The target is a transposase from Clostridium, or possibly one domain of it.

Target sequence: MYVDECFRLDVDDILSLNGNKFRFKSSVLKGSILAIKGNGICIDNTFIRIERYKNNFGEKHLFLCPYCLSPRKHIYLVKGNWKCRECGSLKYRTTNIYRRGIEYCDLKIDKILDKLKLEHDIKYYTGELPNIKTKGMRWATYNKLISSLIYWQNERENRWLKLVYKHINK

Starting nanobody, numbered sequentially along its chain: QVQLVESGGGLVQAGGSLRLSCAASGSIFRRGFVGWYRQAPGKQRELVAAISPGSITVYADSVKGRFTLSRDNAKNTVYLQMNSLKPEDTAVYYCNVMDSDDYWGQGTQVTVSS

A model of the two together, with the target as the first chain:
């Protein structure tokens, strides 16, 4: 079974929620309630702890897998049970599943902006181009990076339009 | 942290107007694509309007010409202007980032009396 065949919880997504109870919009979990409780979350009858960890770069939070208690960024619904990838015996596919999503376009733009030595400002994902060539960069290299930026900006919009037209008026 | 808050709902007479807001504190809409959805009692949640980071908008046929979606990037806020409201627009309205693994908040109630 592959990780992309299972519903996934991401701890950072949970931490971004505002409120105490949420209903999943996924068809797999339709009707299930997520409740924020103390140092974790409760989904139906399963409690998943979230622990805080400090390192040299600050704090992060991780789930504790309900089966192995190992700290994990992701917990998966595996045949009706919440497990980490290892406890669920889940395999990674290649990066192919991410290559079709909007998130993949964002990852590509991230790398281009890093090479251009630019901040990851939202404007560069939304169609703006830098107005000053990167210092010390050859024009041929710069122009290739700009062409790639334009390509991924457009692809990002195209993938969103396909998603919208799949769902609207349905 | 990213936080989406719906507001602006209420009770209004048919033909009236409401303006819904979808605001974030801190970093907003990392992907920048926002959808407004609604759910009436006993009905499925439906996508009503969507806006891209470049302000390209798409509307459901049932609301075209009456609803206008806009964004203010300086305030990290998306607005749904609803004009010429009808009783059939009565629903709980939700905003959300358009992708898998989204979680639904409480929404904001819109009630249109005849």

All the structures and binding outcomes here come from computation, and none has been measured.

## D101G

True or false: with D101G, the binder is predicted to bind less well than the starting design?

False; it is predicted to bind about as well. D101, in the binder's CDR3, only grazes the target's F7 and R8, and glycine makes no lasting contact. Although the binder shifts, the aspartate seems to have contributed little. The starting design is kept.

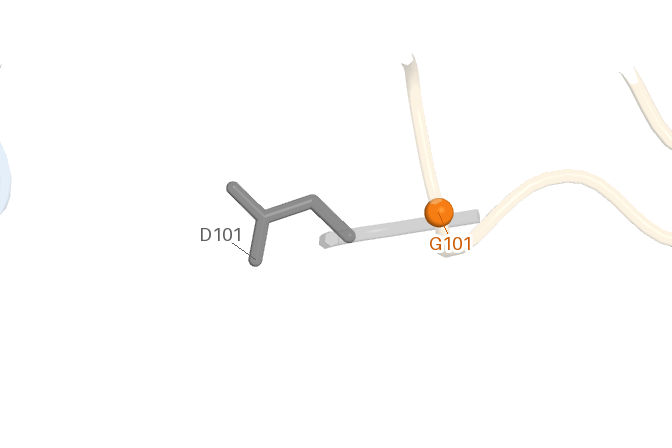
D101G, with the old binder laid onto the new pose, the old side chain gray and the new orange; target residues, blue in these close-ups, are too distant to appear here. Throughout, dashed lines are the polar contacts of just the one model drawn; the text goes by what most predictions agree on, which may be fewer bonds.

## M98E

Could M98E give the binder a tighter predicted hold on the target?

Yes, a tighter one. In CDR3, methionine lay against the target's V164. In a shifted pose, glutamate instead hydrogen-bonds to the target's T94 and T95 and the backbone of N96, while the binder's framework residues Y37 and L47 reach target H167. A carboxylate suits threonine hydroxyls, though the repositioning may also contribute. This mutant becomes the best design so far.

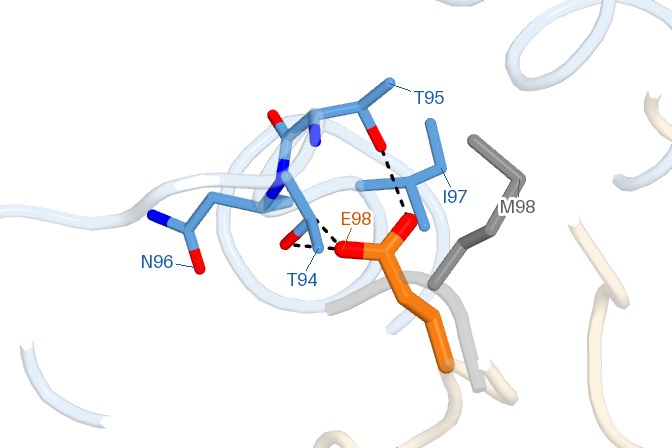
M98E near target T94, T95, N96 and I97, with the old binder laid onto the new pose.

## I51D

What consequence does I51D have for predicted binding?

Binding becomes much weaker. Both side chains at this CDR2 position merely brush the target's W160, so direct contact explains little. However, the binder's F33 loses touch with target I102 and R156. Isoleucine here usually faces the nanobody's core, where a charge could unsettle the binding loops. I51 stays.

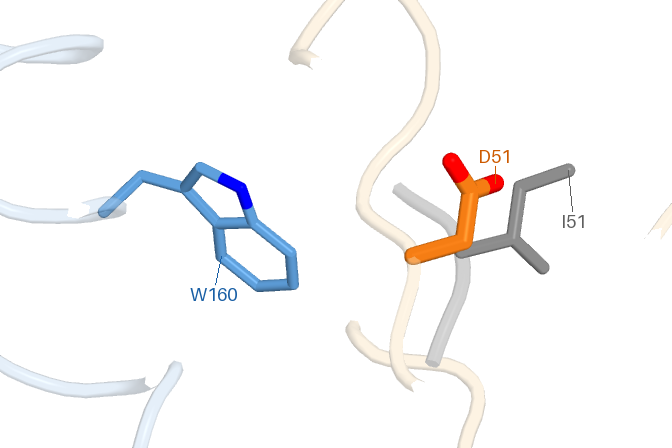
I51D beside target W160, with the old binder laid onto the new pose.

## Y103D

How would you characterise the predicted outcome of Y103D?

Binding is impaired. This CDR3 tyrosine hardly met the target's R8. Aspartate forms a salt bridge with it but also comes close to the target's negative D10. The binder moves, losing the contact from its R31 to target I122 and the hydrogen bond from its Y37 to target H167. These costs apparently outweigh the salt bridge, and Y103 stays.

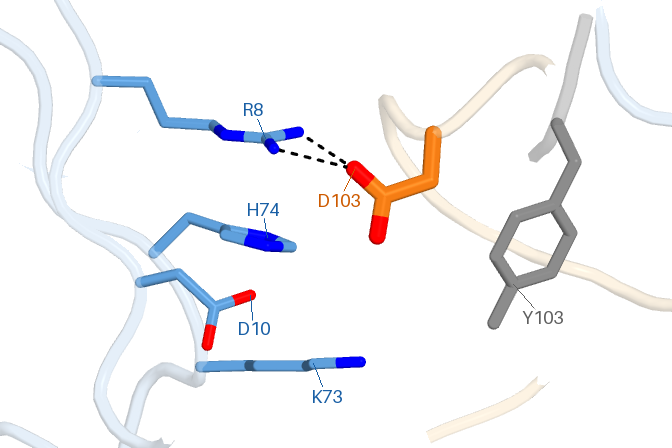
Y103D with target R8, D10, K73 and H74.

## F33R, V58F and E98T

True or false: with F33R, V58F and E98T, the binder is predicted to bind less well than the best design so far?

True, far less well, and it cannot be placed reliably on the target. F33 in CDR1 had rested against the target's I102, R156 and W160, V58 in CDR2 against W160, V164, Y165 and I168, and E98 had bonded to the threonines. Added charge, extra bulk or shorter reach could each be responsible. None of these replacements is kept.

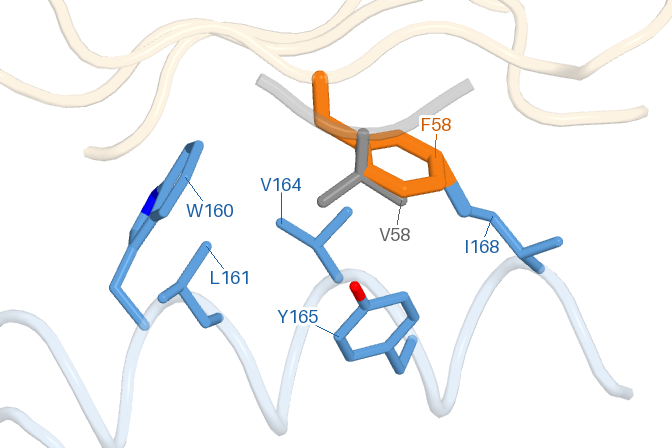
V58F with target W160, L161, V164, Y165 and I168.

## P53V, V58M and S100L

Could P53V, V58M and S100L together tighten the predicted hold?

No, the hold is looser. In CDR2, valine touches the target's T126 as proline did, while methionine gains target L161 but gives up W160 and I168. In CDR3, leucine keeps serine's contact with target Y98 and adds E103 and a backbone hydrogen bond to R99. The binder's E98, meanwhile, loses its bond to target T95. The losses may outweigh the gains, but no single replacement can be blamed, and all are dropped.

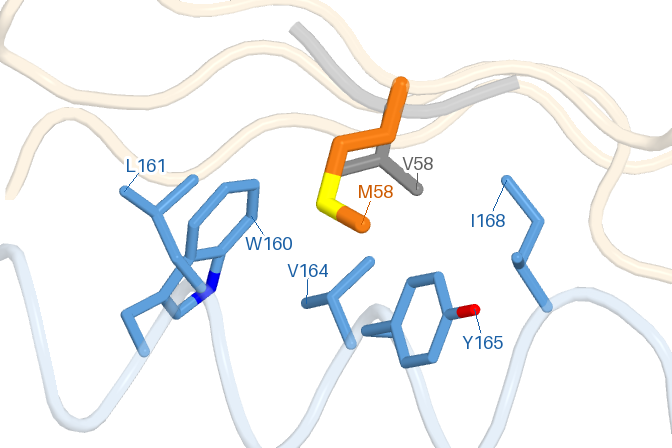
V58M with target W160, L161, V164, Y165 and I168.

## S52H

What does S52H do to predicted binding?

It makes binding much weaker. This CDR2 serine hydrogen-bonds to the target's E157 and sits against W160. Histidine keeps only the W160 contact, and the binder's R31 and F33 come away from target R156. The spot probably needs a small hydrogen-bond donor, so S52 stays.

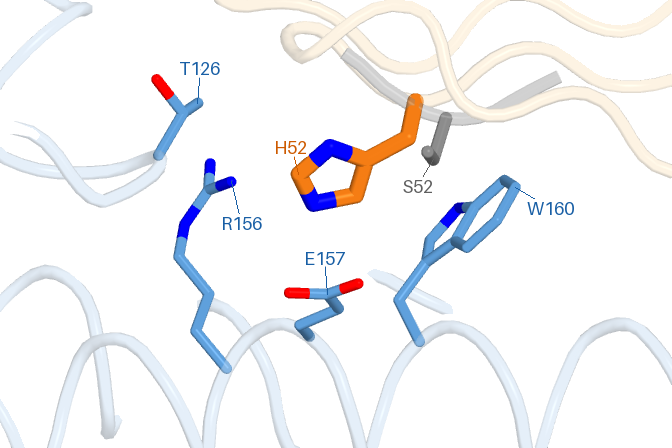
S52H with target T126, R156, E157 and W160.

## G54R

How would you describe the predicted outcome of G54R?

Binding improves. Glycine at this CDR2 position offered only a backbone hydrogen bond to the target's E157. Arginine lies along E157 and hydrogen-bonds to the target's N154 and the backbone of T126. A long, positive donor plausibly suits this polar patch beside a glutamate, enough to offset losses such as the salt bridge from binder D102 to target R8. The best design so far now carries R54 and E98.

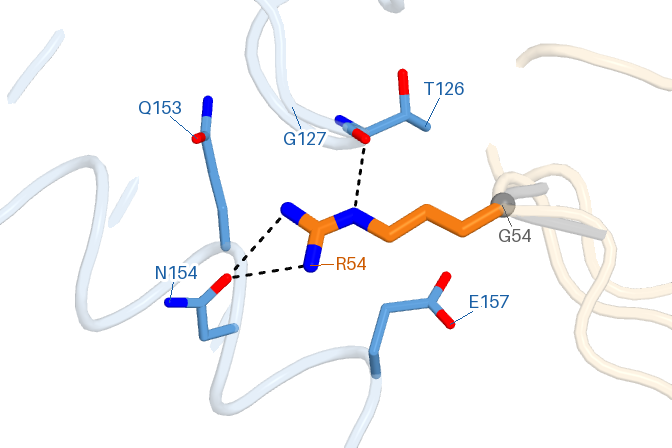
G54R with target T126, N154 and E157, the old binder laid onto the new pose.

## F33P

True or false: F33P leaves the binder with weaker predicted binding than the best design so far?

True, much weaker. Phenylalanine spans the target's I102, R156 and W160, whereas proline reaches only W160. As the binder shifts, its I56 and V58 also leave W160. Losing the broad aromatic face is a likely cause, and proline may distort the backbone too. F33 stays.

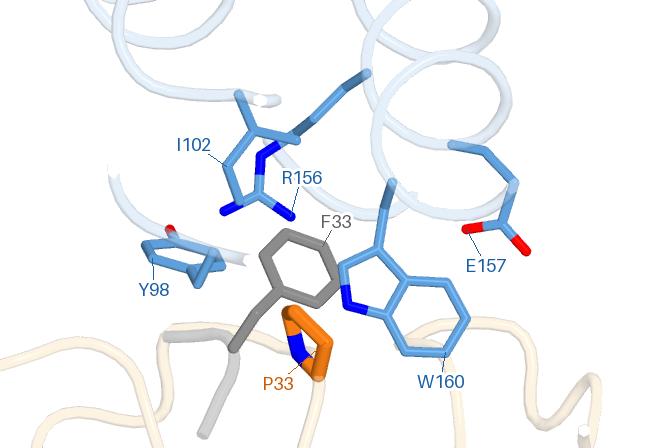
F33P with target I102, R156 and W160.

## F33Y, P53G and Y103P

Could F33Y, P53G and Y103P give a tighter predicted hold?

No, a looser one. Tyrosine preserves phenylalanine's contacts and adds a hydrogen bond to the target's R156. But glycine scarcely reaches target T126, and proline at 103 has no stable partner. The pose changes, and the binder's E98 loses its bonds to target T95, N96 and I97. Tyrosine looks compatible locally, though its separate effect is unknown. All three replacements are set aside.

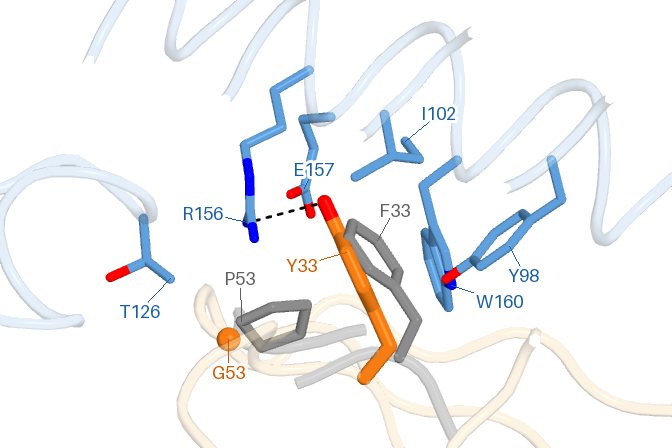
F33Y and P53G with target I102, T126, R156 and W160.

## R31Y, A50F and E98Y

What consequence do R31Y, A50F and E98Y have for predicted binding?

Binding becomes stronger. In CDR1, R31 formed a salt bridge with the target's D106 and a backbone hydrogen bond to R156, but also put its charge near that arginine. Tyrosine instead nestles against target I122, K123, T126 and E128, hydrogen-bonding to E128. In CDR2, phenylalanine extends alanine's contact with target W160 to L161 and V164. At 98, tyrosine trades glutamate's hydrogen bonds for contact with target R99 and W160.

The binder shifts, and its R30 gains a salt bridge to target E128. Fuller coverage of nonpolar surface and relief of repulsion are plausible reasons for the gain, but the credit cannot be divided. All three replacements join R54 in the best design so far.

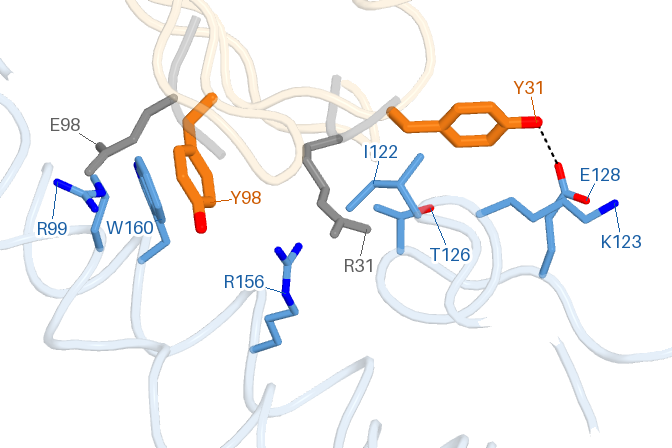
R31Y and E98Y with target R99, I122, K123, T126, E128 and W160, the old binder laid onto the new pose.

## D102P

How would you characterise the predicted effect of D102P?

Binding is severely impaired. This CDR3 aspartate now hydrogen-bonds to the target's T95, while proline finds no lasting contact. The binder moves, its R30 losing target E128 and its Y31 losing I122 and T126. The missing bond or a stiffened loop may disturb the wider interface. D102 stays.

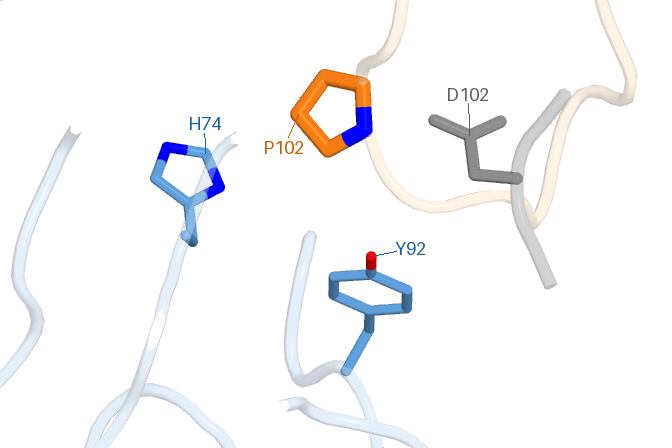
D102P near target H74 and Y92, with the old binder laid onto the new pose.

## Y31G, R54Y and Y59K

True or false: with Y31G, R54Y and Y59K, predicted binding falls below that of the best design so far?

True, far below, with no trustworthy placement of the binder. Glycine removes the ring that lay against the target's I122 and T126, and tyrosine cannot supply the salt bridge R54 now makes with target E157. Y59 in CDR2 only skimmed target I168. The first two replacements are the likelier culprits, though neither is isolated. None is kept.

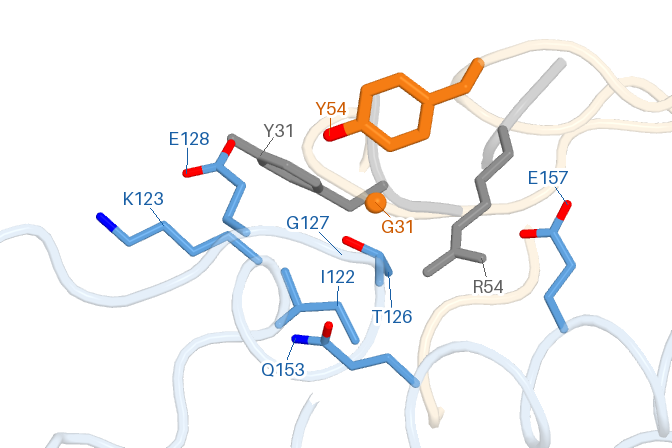
R54Y and Y31G with target I122, T126, E128 and E157, the mutant laid onto the earlier design's pose.

## S52I

Could S52I tighten the predicted hold?

No, the hold is far looser, and no dependable pose emerges. Isoleucine is bulkier than serine and cannot hydrogen-bond to the target's E157 through its side chain. Together with the histidine mutant, this suggests that a small hydroxyl fits best. S52 stays.

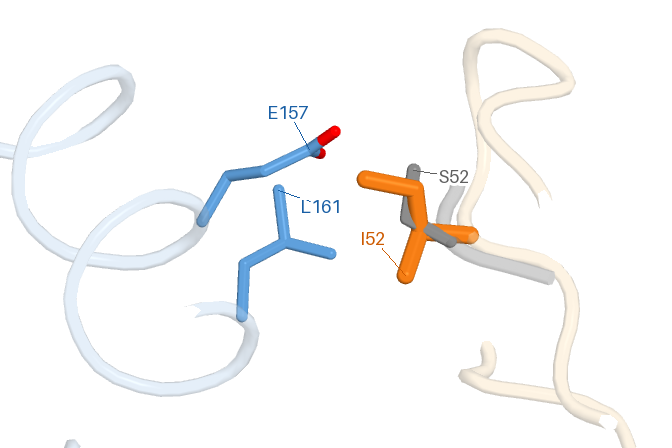
S52I near target E157 and L161, with the mutant laid onto the earlier design's pose.

## F33I

What does F33I mean for predicted binding?

Binding becomes much weaker, and the binder's position is uncertain. F33 now rests against the target's E157 and W160. Isoleucine is also hydrophobic, but it is branched and lacks a flat ring. As with proline, shape appears to matter beyond greasiness alone. F33 stays.

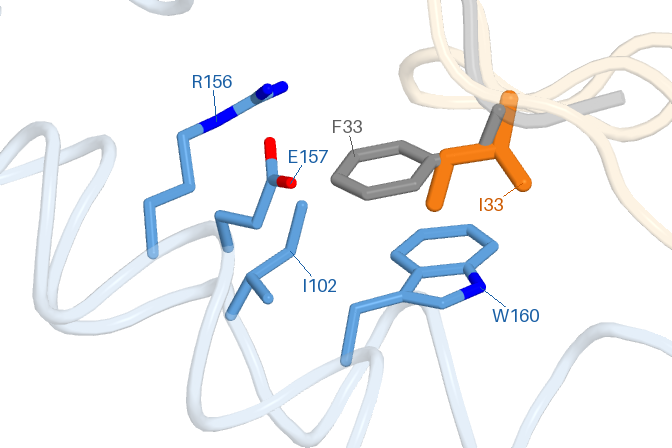
F33I near target I102, R156, E157 and W160, with the mutant laid onto the earlier design's pose.

## P53D

How would you describe the predicted outcome of P53D?

Binding is greatly impaired. Proline sat against the target's T126. Aspartate touches target I122 and forms a salt bridge with R156, but in a different binding pose. Proline may hold CDR2 in a useful shape, which would also fit the weaker predictions for the combined mutants carrying valine or glycine here. P53 stays.

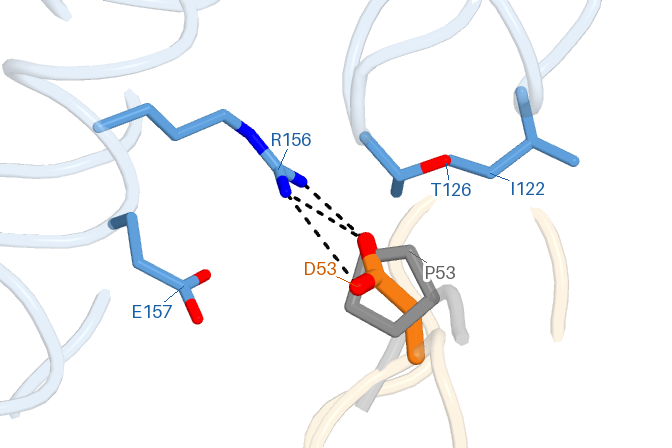
P53D with target I122, T126, R156 and E157.

## R30L, Y31T and F50V

True or false: with R30L, Y31T and F50V, the binder is predicted to bind less well than the best design so far?

True, far less well. Leucine forfeits R30's salt bridge to the target's E128. Threonine keeps target I122 and T126 and gains a backbone bond to R156, but loses K123 and E128. Valine no longer reaches target L161. The binder shifts, and its framework W104 leaves target R85 and Y92. Shorter side chains seem to cover this surface poorly, though their separate effects are unknown. All are dropped.

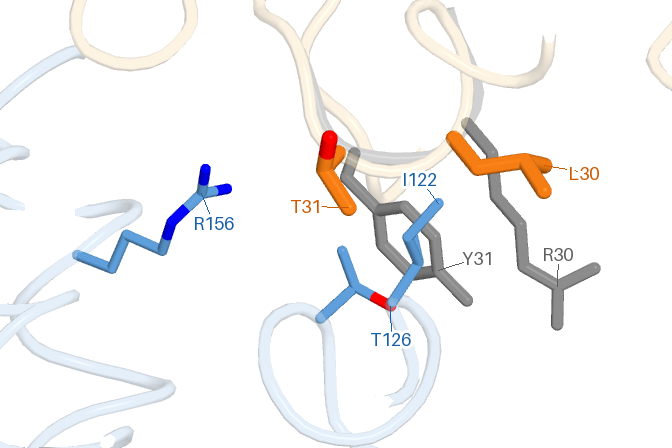
Y31T and R30L with target I122, T126 and R156, the old binder laid onto the new pose.

## What the predictions favor

The best design overall carries R31Y, A50F, G54R and M98Y. It is predicted to bind far better than the starting nanobody, with a confidently modelled interface.

Final sequence: QVQLVESGGGLVQAGGSLRLSCAASGSIFRYGFVGWYRQAPGKQRELVAFISPRSITVYADSVKGRFTLSRDNAKNTVYLQMNSLKPEDTAVYYCNVYDSDDYWGQGTQVTVSS

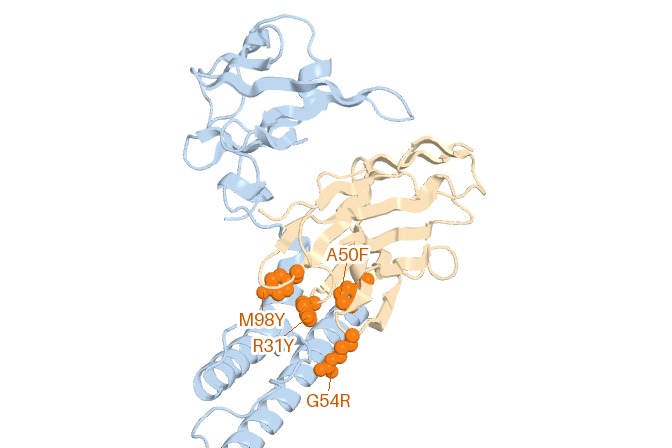
The final complex, with the target pale blue, the binder pale orange and side chains that differ from the start as orange spheres.

The predictions favor covering the target's helix around W160, L161 and V164 with aromatic side chains at binder positions 33, 50 and 98, though the rings at 50 and 98 were never tested singly. Binder I56, V58 and L47 extend this nonpolar cover along the target as far as I168, and binder D61 hydrogen-bonds to target N169.

Polar partners surround that patch. The target's E157 favors a small hydroxyl at binder position 52 and a long, positive donor at 54. Target E128 pairs with binder R30 and Y31, whose ring also covers target I122 and T126. On the other side, binder D102 bonds to target T95, while framework R45 and W104 rest against target Y92 and T94.

The predictions argue against losing the ring at binder position 33, enlarging S52, putting a negative charge at 51, replacing P53 or introducing proline at 102. They also caution against trading an established fit for a new salt bridge, since the aspartates at 53 and 103 each make one and are still predicted to weaken binding.